# Designing a minibinder against XerC

Our target was XerC from Streptococcaceae, a tyrosine recombinase that cuts and rejoins DNA. The site was mostly helical, with a largely nonpolar stretch flanked by basic residues and histidines in one region and acidic residues in another.

Target sequence: MAFLDYVANEYEVKLSNRAKSSFYKNKERDLAIIALLLASGVRLSEAVNLDLKDVNLNMMVIEVTRKGGKRDSVNVAAFAKPYLENYLAIRSHRYHAEKTDTAFFLSLYRGVANRMDASSIEKMVGKYSEDFKIRVTPHKLRHTLATRLYDATKSQVLVSHQLGHASTQVTDLYTHIVNDEQKNALDKL

Starting binder, a helical protein of 89 residues: SREYTAALRRILFEAMVVALDLVEDIEDEEEAERLIEELRRAYRESRNLADTAQRHIRILLKFAKDYPDLYEEAERIWEELQRVIRAAQ

This is the structural model for those sequences.
């Protein structure tokens, strides 16, 4: 959340006029990407593959394609809604989208809309975090959701499910570690 | 202390998230299974929760060498673990 607020309200303060112009071209999109990653915890690859039809802002649910091609519904935290709406309001005009441009997140290359790629998002997040408290990556944004959801629920399983993890072997191991510590504490009563 | 144990549990939770992402990202299934087995063995051989965390994060660093973002997260978790251990001494 602090990083999202920094990009929204503080990043522009020290920019040159040329850098401000570049920032304003993509501000709404970049905030929407950061907000989505923080609000859903989806992988960067899953975010770039989103199409318009996959995003339901009334229900705050997105459809993503997981590893292996499987489709999954993912809840998105409500705080992201205004950022996603602000982007959608300017998407077609700003990025020259035509009816055939189905990607949710677009880039503009030589006047033509394209699906934004993962490396561009990595560079964008890295750029915004250069003067921020810590270096930020898309994976760190996903991890931030994970820790906040864990802090709220204390459920490793709920967080693993939200992030779309399929491995039960790893989840079972860490659940066992926690259960053993709990049993040891009870035995000291 | 209860604060120390809670901090270690949070570190192990963060390690679990890295492990889950890493198991999914590793394309060679035999290598992914080896990661899981190393994590299991490390827990079985551990003396306490802090030892488990140290062993698990070292294993994650080893397997994440080709996955820079996950490697960076494992390094951050390692440094946080060292701060937690030092504060308890």
């Amino acid at each position: 959340m602090a990083f999202l607020d920094y990009v929204a309200n503080e990043y522009e303060v020290k920019l040159s006029n040329r850098a401000k112009s570049s920032f304003y071209k993509n501000k709404e999109r970049d905030l929407a990407i950061i907000a989505l990653l923080l609000a859903s915890g989806v992988r960067l690859s899953e975010a770039v593959n989103l199409d318009l039809k996959d995003v339901n802002l009334n229900m705050m649910v997105i459809e993503v394609t997981r590893k292996g091609g499987k489709r999954d519904s993912v809840n998105v935290a409500a705080f992201a809604k205004p950022y996603l709406e602000n982007y959608l309001a300017i998407r077609s005009h700003r990025y020259h989208a035509e009816k055939t441009d189905t990607a949710f997140f677009l880039s503009l290359y030589r006047g033509v809309a394209n699906r934004m790629d993962a490396s561009s998002i990595e560079k964008m997040v890295g750029k915004y975090s250069e003067d921020f408290k810590i270096r930020v990556t898309p994976h760190k944004l996903r991890h931030t959701l994970a820790t906040r959801l864990y802090d709220a629920t204390k459920s490793q399983v709920l967080v693993s499910h939200q992030l779309g993890h399929a491995s039960t072997q790893v989840t079972d191991l860490y659940t066992h570690i926690v259960n053993d510590e709990q049993k040891n504490a009870l035995d000291k009563l | 202390s209860r604060e120390y144990t809670a901090a270690l549990r949070r570190i192990l939770f963060e390690a679990m998230v890295v492990a889950l992402d890493l198991v999914e990202d590793i394309e060679d299934e035999e290598e992914a299974e080896r990661l899981i087995e190393e994590l299991r063995r490390a827990y079985r051989e551990s003396r306490n929760l802090a030892d488990t965390a140290q062993r698990h994060i070292r294993i994650l660093l080893k397997f994440a060498k080709d996955y820079p973002d996950l490697y960076e997260e494992a390094e951050r978790i390692w440094e946080e673990l060292q701060r937690v251990i030092r504060a308890a001494q």

All the structures and outcomes here were predicted by computer, and real binding may differ. Each design added mutations to the running best binder, initially this starting sequence.

## 1. D21W/L39Y

Let's begin on binder helix 1, where Asp21 formed salt bridges with target Arg43 and Arg142 and hydrogen bonds with His139 and His165. Leu39, on helix 2, grazed target Leu173 and Tyr174. D21W/L39Y was predicted to be strongly deleterious. The binder could no longer be placed reliably. Losing aspartate's polar network is a plausible cause, although the tyrosine may have contributed.

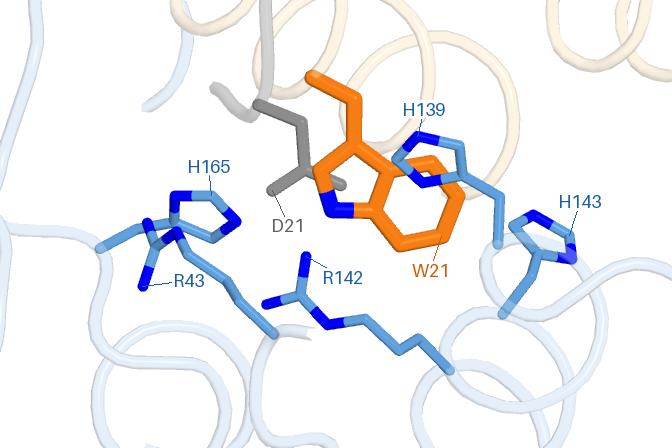
D21W with target Arg43, His139, Arg142, His143 and His165, showing the old side chain in gray, the new in orange and target residues in blue. Dashes in these pictures mark polar contacts in a single prediction; only those that persist from model to model count as bonds in the text.

## 2. E73K

On binder helix 4, Glu73 lay against target His139 and hydrogen-bonded to His143. With its charge reversed, the design was predicted to bind more weakly. Lysine touched target His143 without that bond, and a positive charge probably suited this basic region poorly.

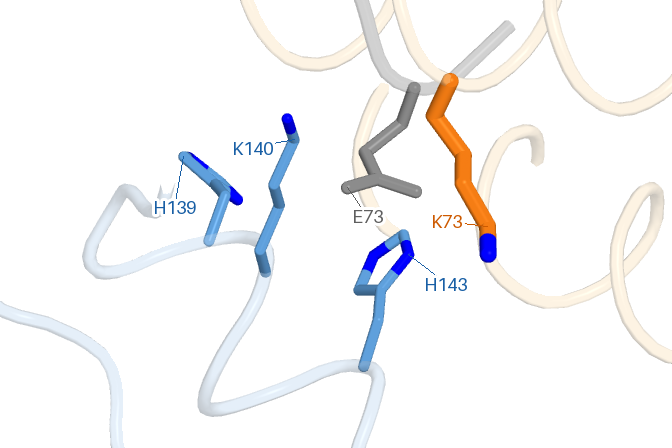
E73K beside target His139, Lys140 and His143.

## 3. L39I/L70W

Binder Leu39 sat at the fringe of target Leu173 and Tyr174, while Leu70, on helix 4, rested on target His139. The pair of mutations was predicted to be deleterious. Isoleucine reached target Leu173 and tryptophan kept His139, but binder Leu12 lost target Tyr174 and binder Ile36 lost target Val170, suggesting disturbed packing nearby.

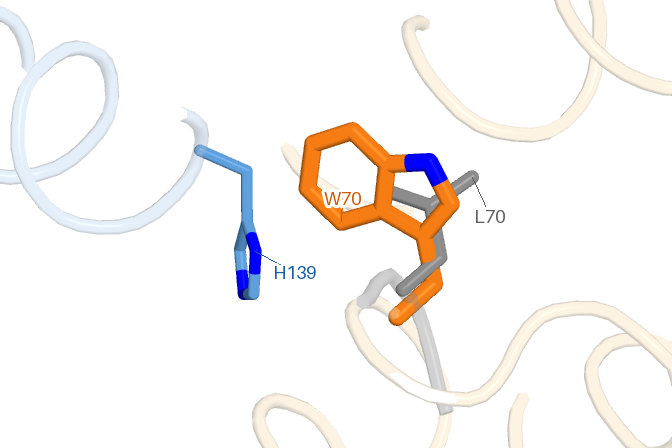
L70W beside target His139.

## 4. R9L

Arg9, on binder helix 1, only brushed target Val178, Glu181 and Gln182. Leucine here was predicted to be beneficial, and this design became the running best. Leu9 itself hardly met target Val178, but binder Val17 gained contact with target Ala146, and binder Glu72 with target Arg135. Perhaps a smaller, uncharged side chain let the helix settle better.

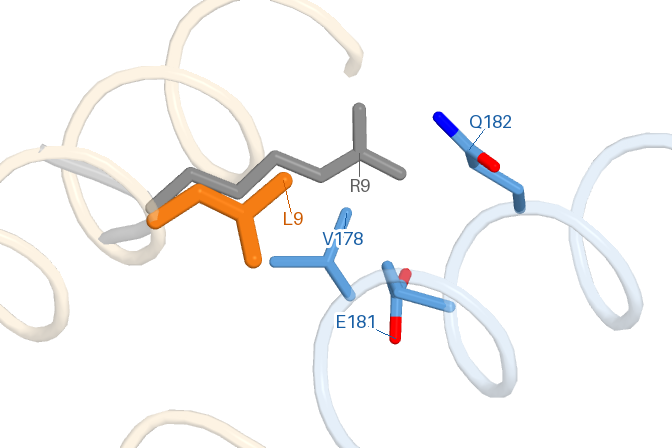
R9L with target Val178, Glu181 and Gln182.

## 5. T5I

Near the start of helix 1, binder Thr5 leaned on target Glu181. The prediction for isoleucine was neutral, so threonine stayed. Ile5 made the same contact, and an acidic partner presumably offered little to a more hydrophobic side chain.

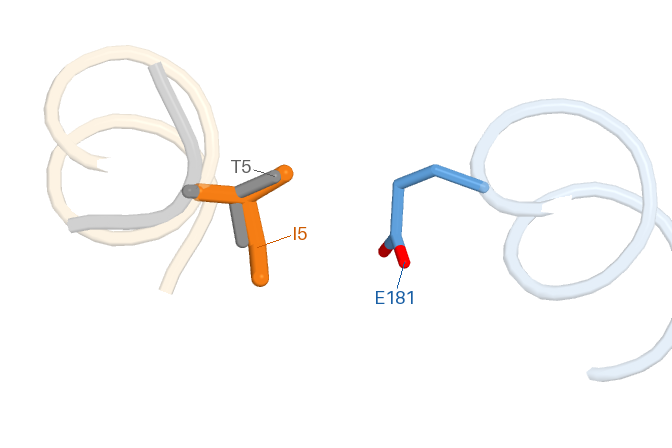
T5I beside target Glu181.

## 6. M16I/L39K

Met16, midway along binder helix 1, contacted target Gln156 and Tyr174, while binder Leu39 skimmed target Leu173 and Tyr174. This design was predicted to bind much more weakly. Both new side chains met target Leu173, and Ile16 kept Tyr174 but lost Gln156. Neighbouring helix 1 residues also shed contacts. A branched residue at 16, a charge beside nonpolar surface at 39, or both could be responsible.

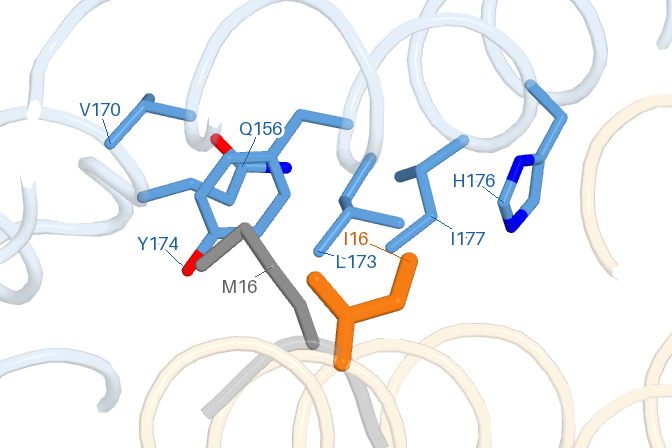
M16I among target Gln156, Val170, Leu173, Tyr174, His176 and Ile177.

## 7. L12I/V23I

Also on helix 1, binder Leu12 lay against target Tyr174, and binder Val23 scarcely reached target Lys67, Ser167 and Val170. Together the mutations were predicted to be neutral, and neither was kept. Ile12 retained target Tyr174 and Ile23 engaged Val170, while binder Glu33 lost its hydrogen bond to target Gln169. Gain and loss may have cancelled.

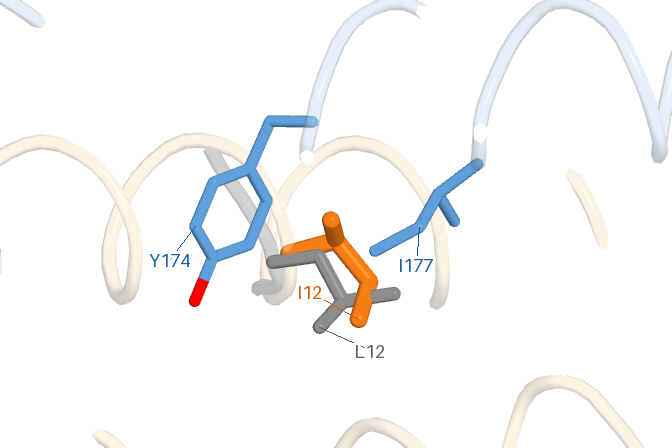
L12I with target Tyr174 and Ile177.

## 8. F13M/I36Q

Phe13, on binder helix 1, covered target Ala146, Thr147, Tyr150, Gln156 and Val159. Ile36, on helix 2, contacted target Gln169 and Val170. The design was predicted to bind more tightly and became the running best. Met13 kept target Thr147, Tyr150 and Gln156, while Gln36 held its predecessor's contacts and added a hydrogen bond to target Ser167. Methionine's flexibility or the new bond might explain the gain, but the pairing cannot tell us which.

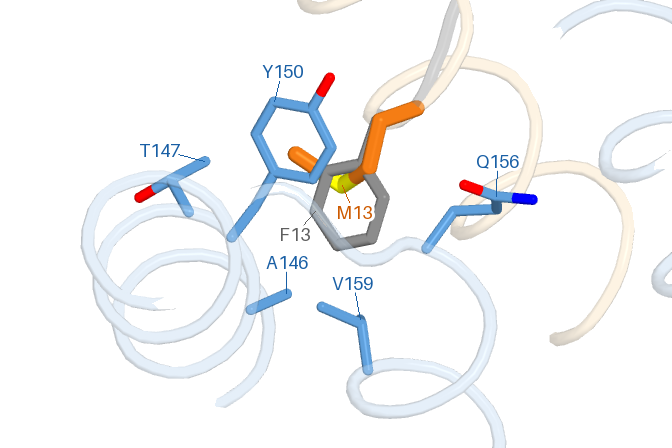
F13M among target Ala146, Thr147, Tyr150, Gln156 and Val159.

## 9. L9R

Binder Leu9 now lightly touched target Tyr150, Val178 and Glu181. Restoring arginine was predicted to be deleterious. It made only glancing contacts, with no salt bridge to target Glu181. This agreed with design 4, although direct contacts explain little of the preference for leucine.

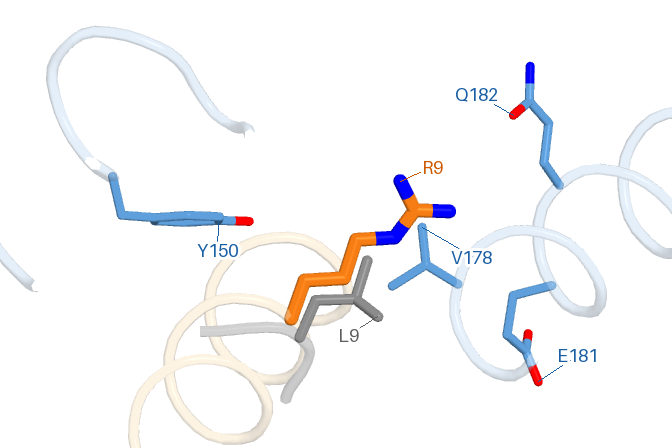
L9R with target Tyr150, Val178, Glu181 and Gln182.

## 10. Q36K

Binder Gln36 hydrogen-bonded to target Ser167 and rested against Gln169 and Val170. Lysine was predicted to be neutral and was not adopted. It retained only target Gln169, which suggests that the bond to Ser167 was dispensable.

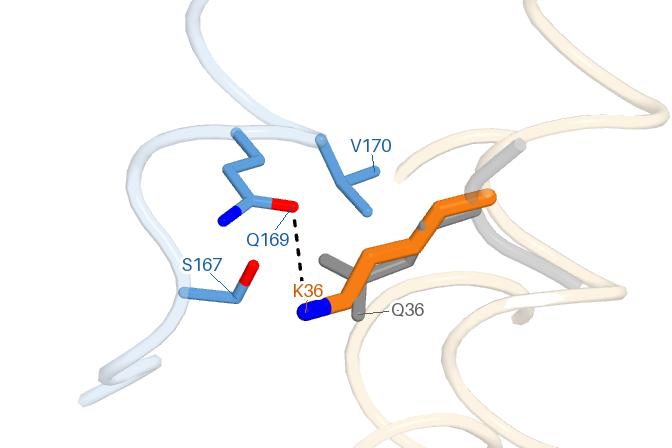
Q36K beside target Ser167, Gln169 and Val170.

## 11. Q36I/K65E

Here binder Gln36, still against target Ser167, Gln169 and Val170, reverted to isoleucine. Lys65, in a binder loop with no persistent target contact, became glutamate. Tighter binding was predicted, making this the running best. Ile36 kept target Gln169 and Val170 without the hydrogen bond, binder Met13 gained target Ala146, and binder Leu20 gained target Ser160. Glu65 found no stable partner either. Nonpolar packing or longer-range attraction to the target's basic region could have helped, but neither mutation was tested alone.

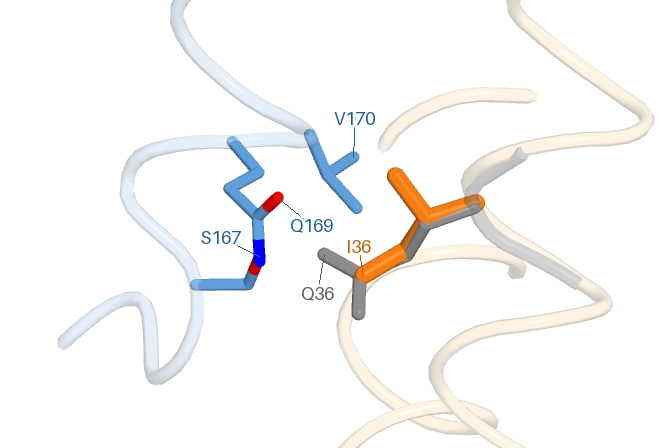
Q36I beside target Ser167, Gln169 and Val170.

## 12. Y43F

Tyr43, on binder helix 2, lay across target Leu173, His176 and Ile177 and hydrogen-bonded to Asp180. Removing its hydroxyl was predicted to be deleterious. Phenylalanine touched all the same residues but could not form the bond, so the hydroxyl probably mattered in its own right.

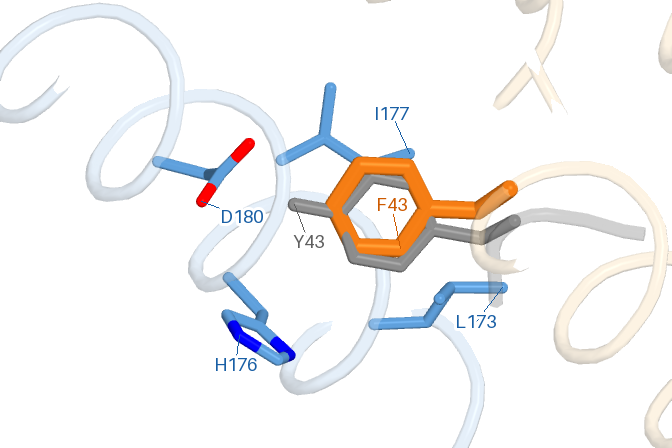
Y43F among target Leu173, His176, Ile177 and Asp180.

## 13. L9T/R76K

Binder Leu9 grazed target Tyr150 and Val178, and Arg76, on binder helix 4, hydrogen-bonded to target His143. Much weaker binding was predicted for this pair of mutations. Thr9 settled against target Val178, but Lys76 lost the bond and lay beside target Lys140. Repulsion between the lysines is one likely cost, and threonine's lower helix propensity may be another.

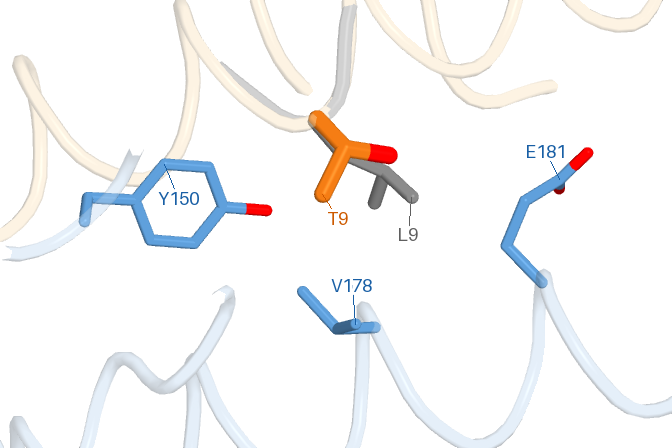
L9T with target Tyr150, Val178 and Glu181.

## 14. V17I/L39Y

Val17, on binder helix 1, contacted target Leu163, while binder Leu39 remained just within reach of target Leu173 and Tyr174. Enlarging both was predicted to be deleterious. Ile17 added target Val159 and His165, and Tyr39 met target Val170 and Leu173. However, binder Met13 lost target Ala146 and Gln156, and binder Thr5 lost target Glu181. The extra bulk may have gained local contacts by displacing helix 1.

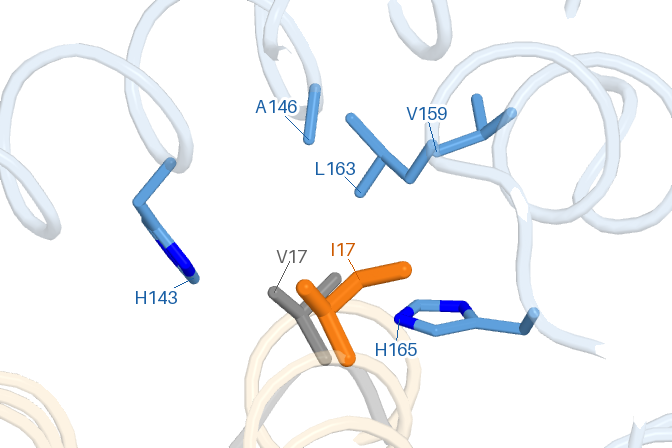
V17I among target His143, Ala146, Val159, Leu163 and His165.

## 15. A19Q

Ala19, on binder helix 1, made only faint contact with target Val170. With glutamine there, the design was predicted to bind far more weakly. Gln19 pressed against target Val170 and hydrogen-bonded to Tyr174, yet binder Thr5, Met13 and Leu20 each lost contact with part of the target. There was probably too little room for a long side chain, even one that made a hydrogen bond.

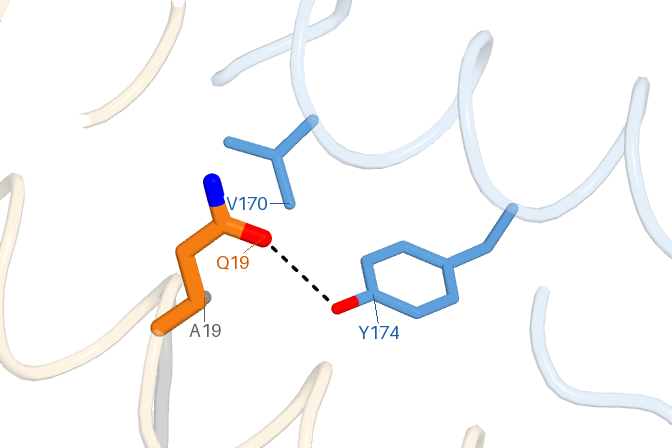
A19Q with target Val170 and Tyr174.

## 16. E24N/L39V

Glu24, late in binder helix 1, formed a salt bridge with target Arg43 and a backbone hydrogen bond with target Lys67, though it lay near the target's acidic Glu46. Binder Leu39 brushed target Leu173 and Tyr174. The combination was predicted to be strongly deleterious. Asn24 kept the backbone bond, but the salt bridge disappeared, as did the one from binder Asp25 to target Arg43. Val39 hardly reached target Leu173. The lost charge seems the likelier cause, though valine's share is unknown.

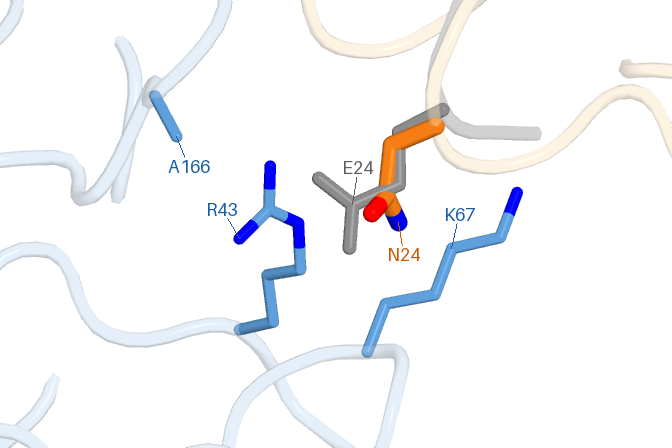
E24N with target Arg43, Lys67 and Ala166.

## What this target wants from a binder

The best overall was design 11, which carried R9L/F13M/K65E and was predicted to bind much more tightly than the starting binder, with a confidently modelled interface.

Final sequence: SREYTAALLRILMEAMVVALDLVEDIEDEEEAERLIEELRRAYRESRNLADTAQRHIRILLKFAEDYPDLYEEAERIWEELQRVIRAAQ

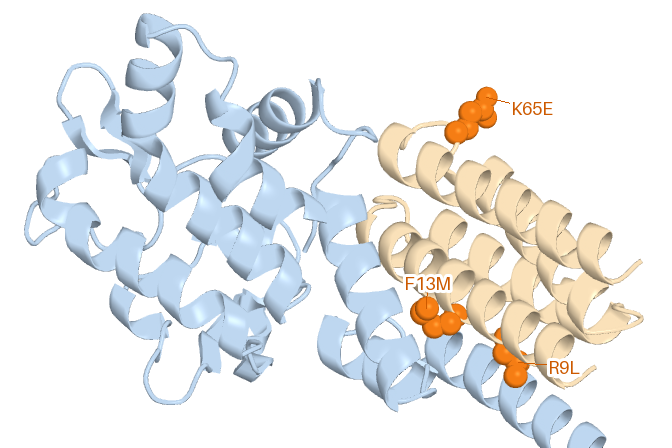
The final complex, with the target in pale blue, the binder in pale orange and side chains that differ from the start as orange spheres.

So what did the predictions favor? Binder helix 1 carried much of the interface. Its nonpolar Leu12, Met13, Met16, Val17 and Leu20 covered the surface around target Tyr150, Leu163, Val170 and Tyr174. Its acidic Asp21, Glu24 and Asp25 paired with target Arg43, and Asp21 also with target Arg142. Leucine was preferred to arginine at binder position 9, and small alanine to glutamine at 19.

On helix 2, the predictions favored tyrosine at 43, bonded to target Asp180, while position 36 tolerated varied side chains. Near the target's basic region, they favored keeping binder Glu73 and, less certainly, Arg76. Binder Met13 and Glu65 were each supported only alongside another mutation.

The predictions argued against removing acidic side chains that faced the basic region, placing lysine near target Lys140, or crowding helix 1 for extra contacts. Every design that replaced binder Leu39 also fared worse, always with a second mutation, so leucine remained the cautious choice there.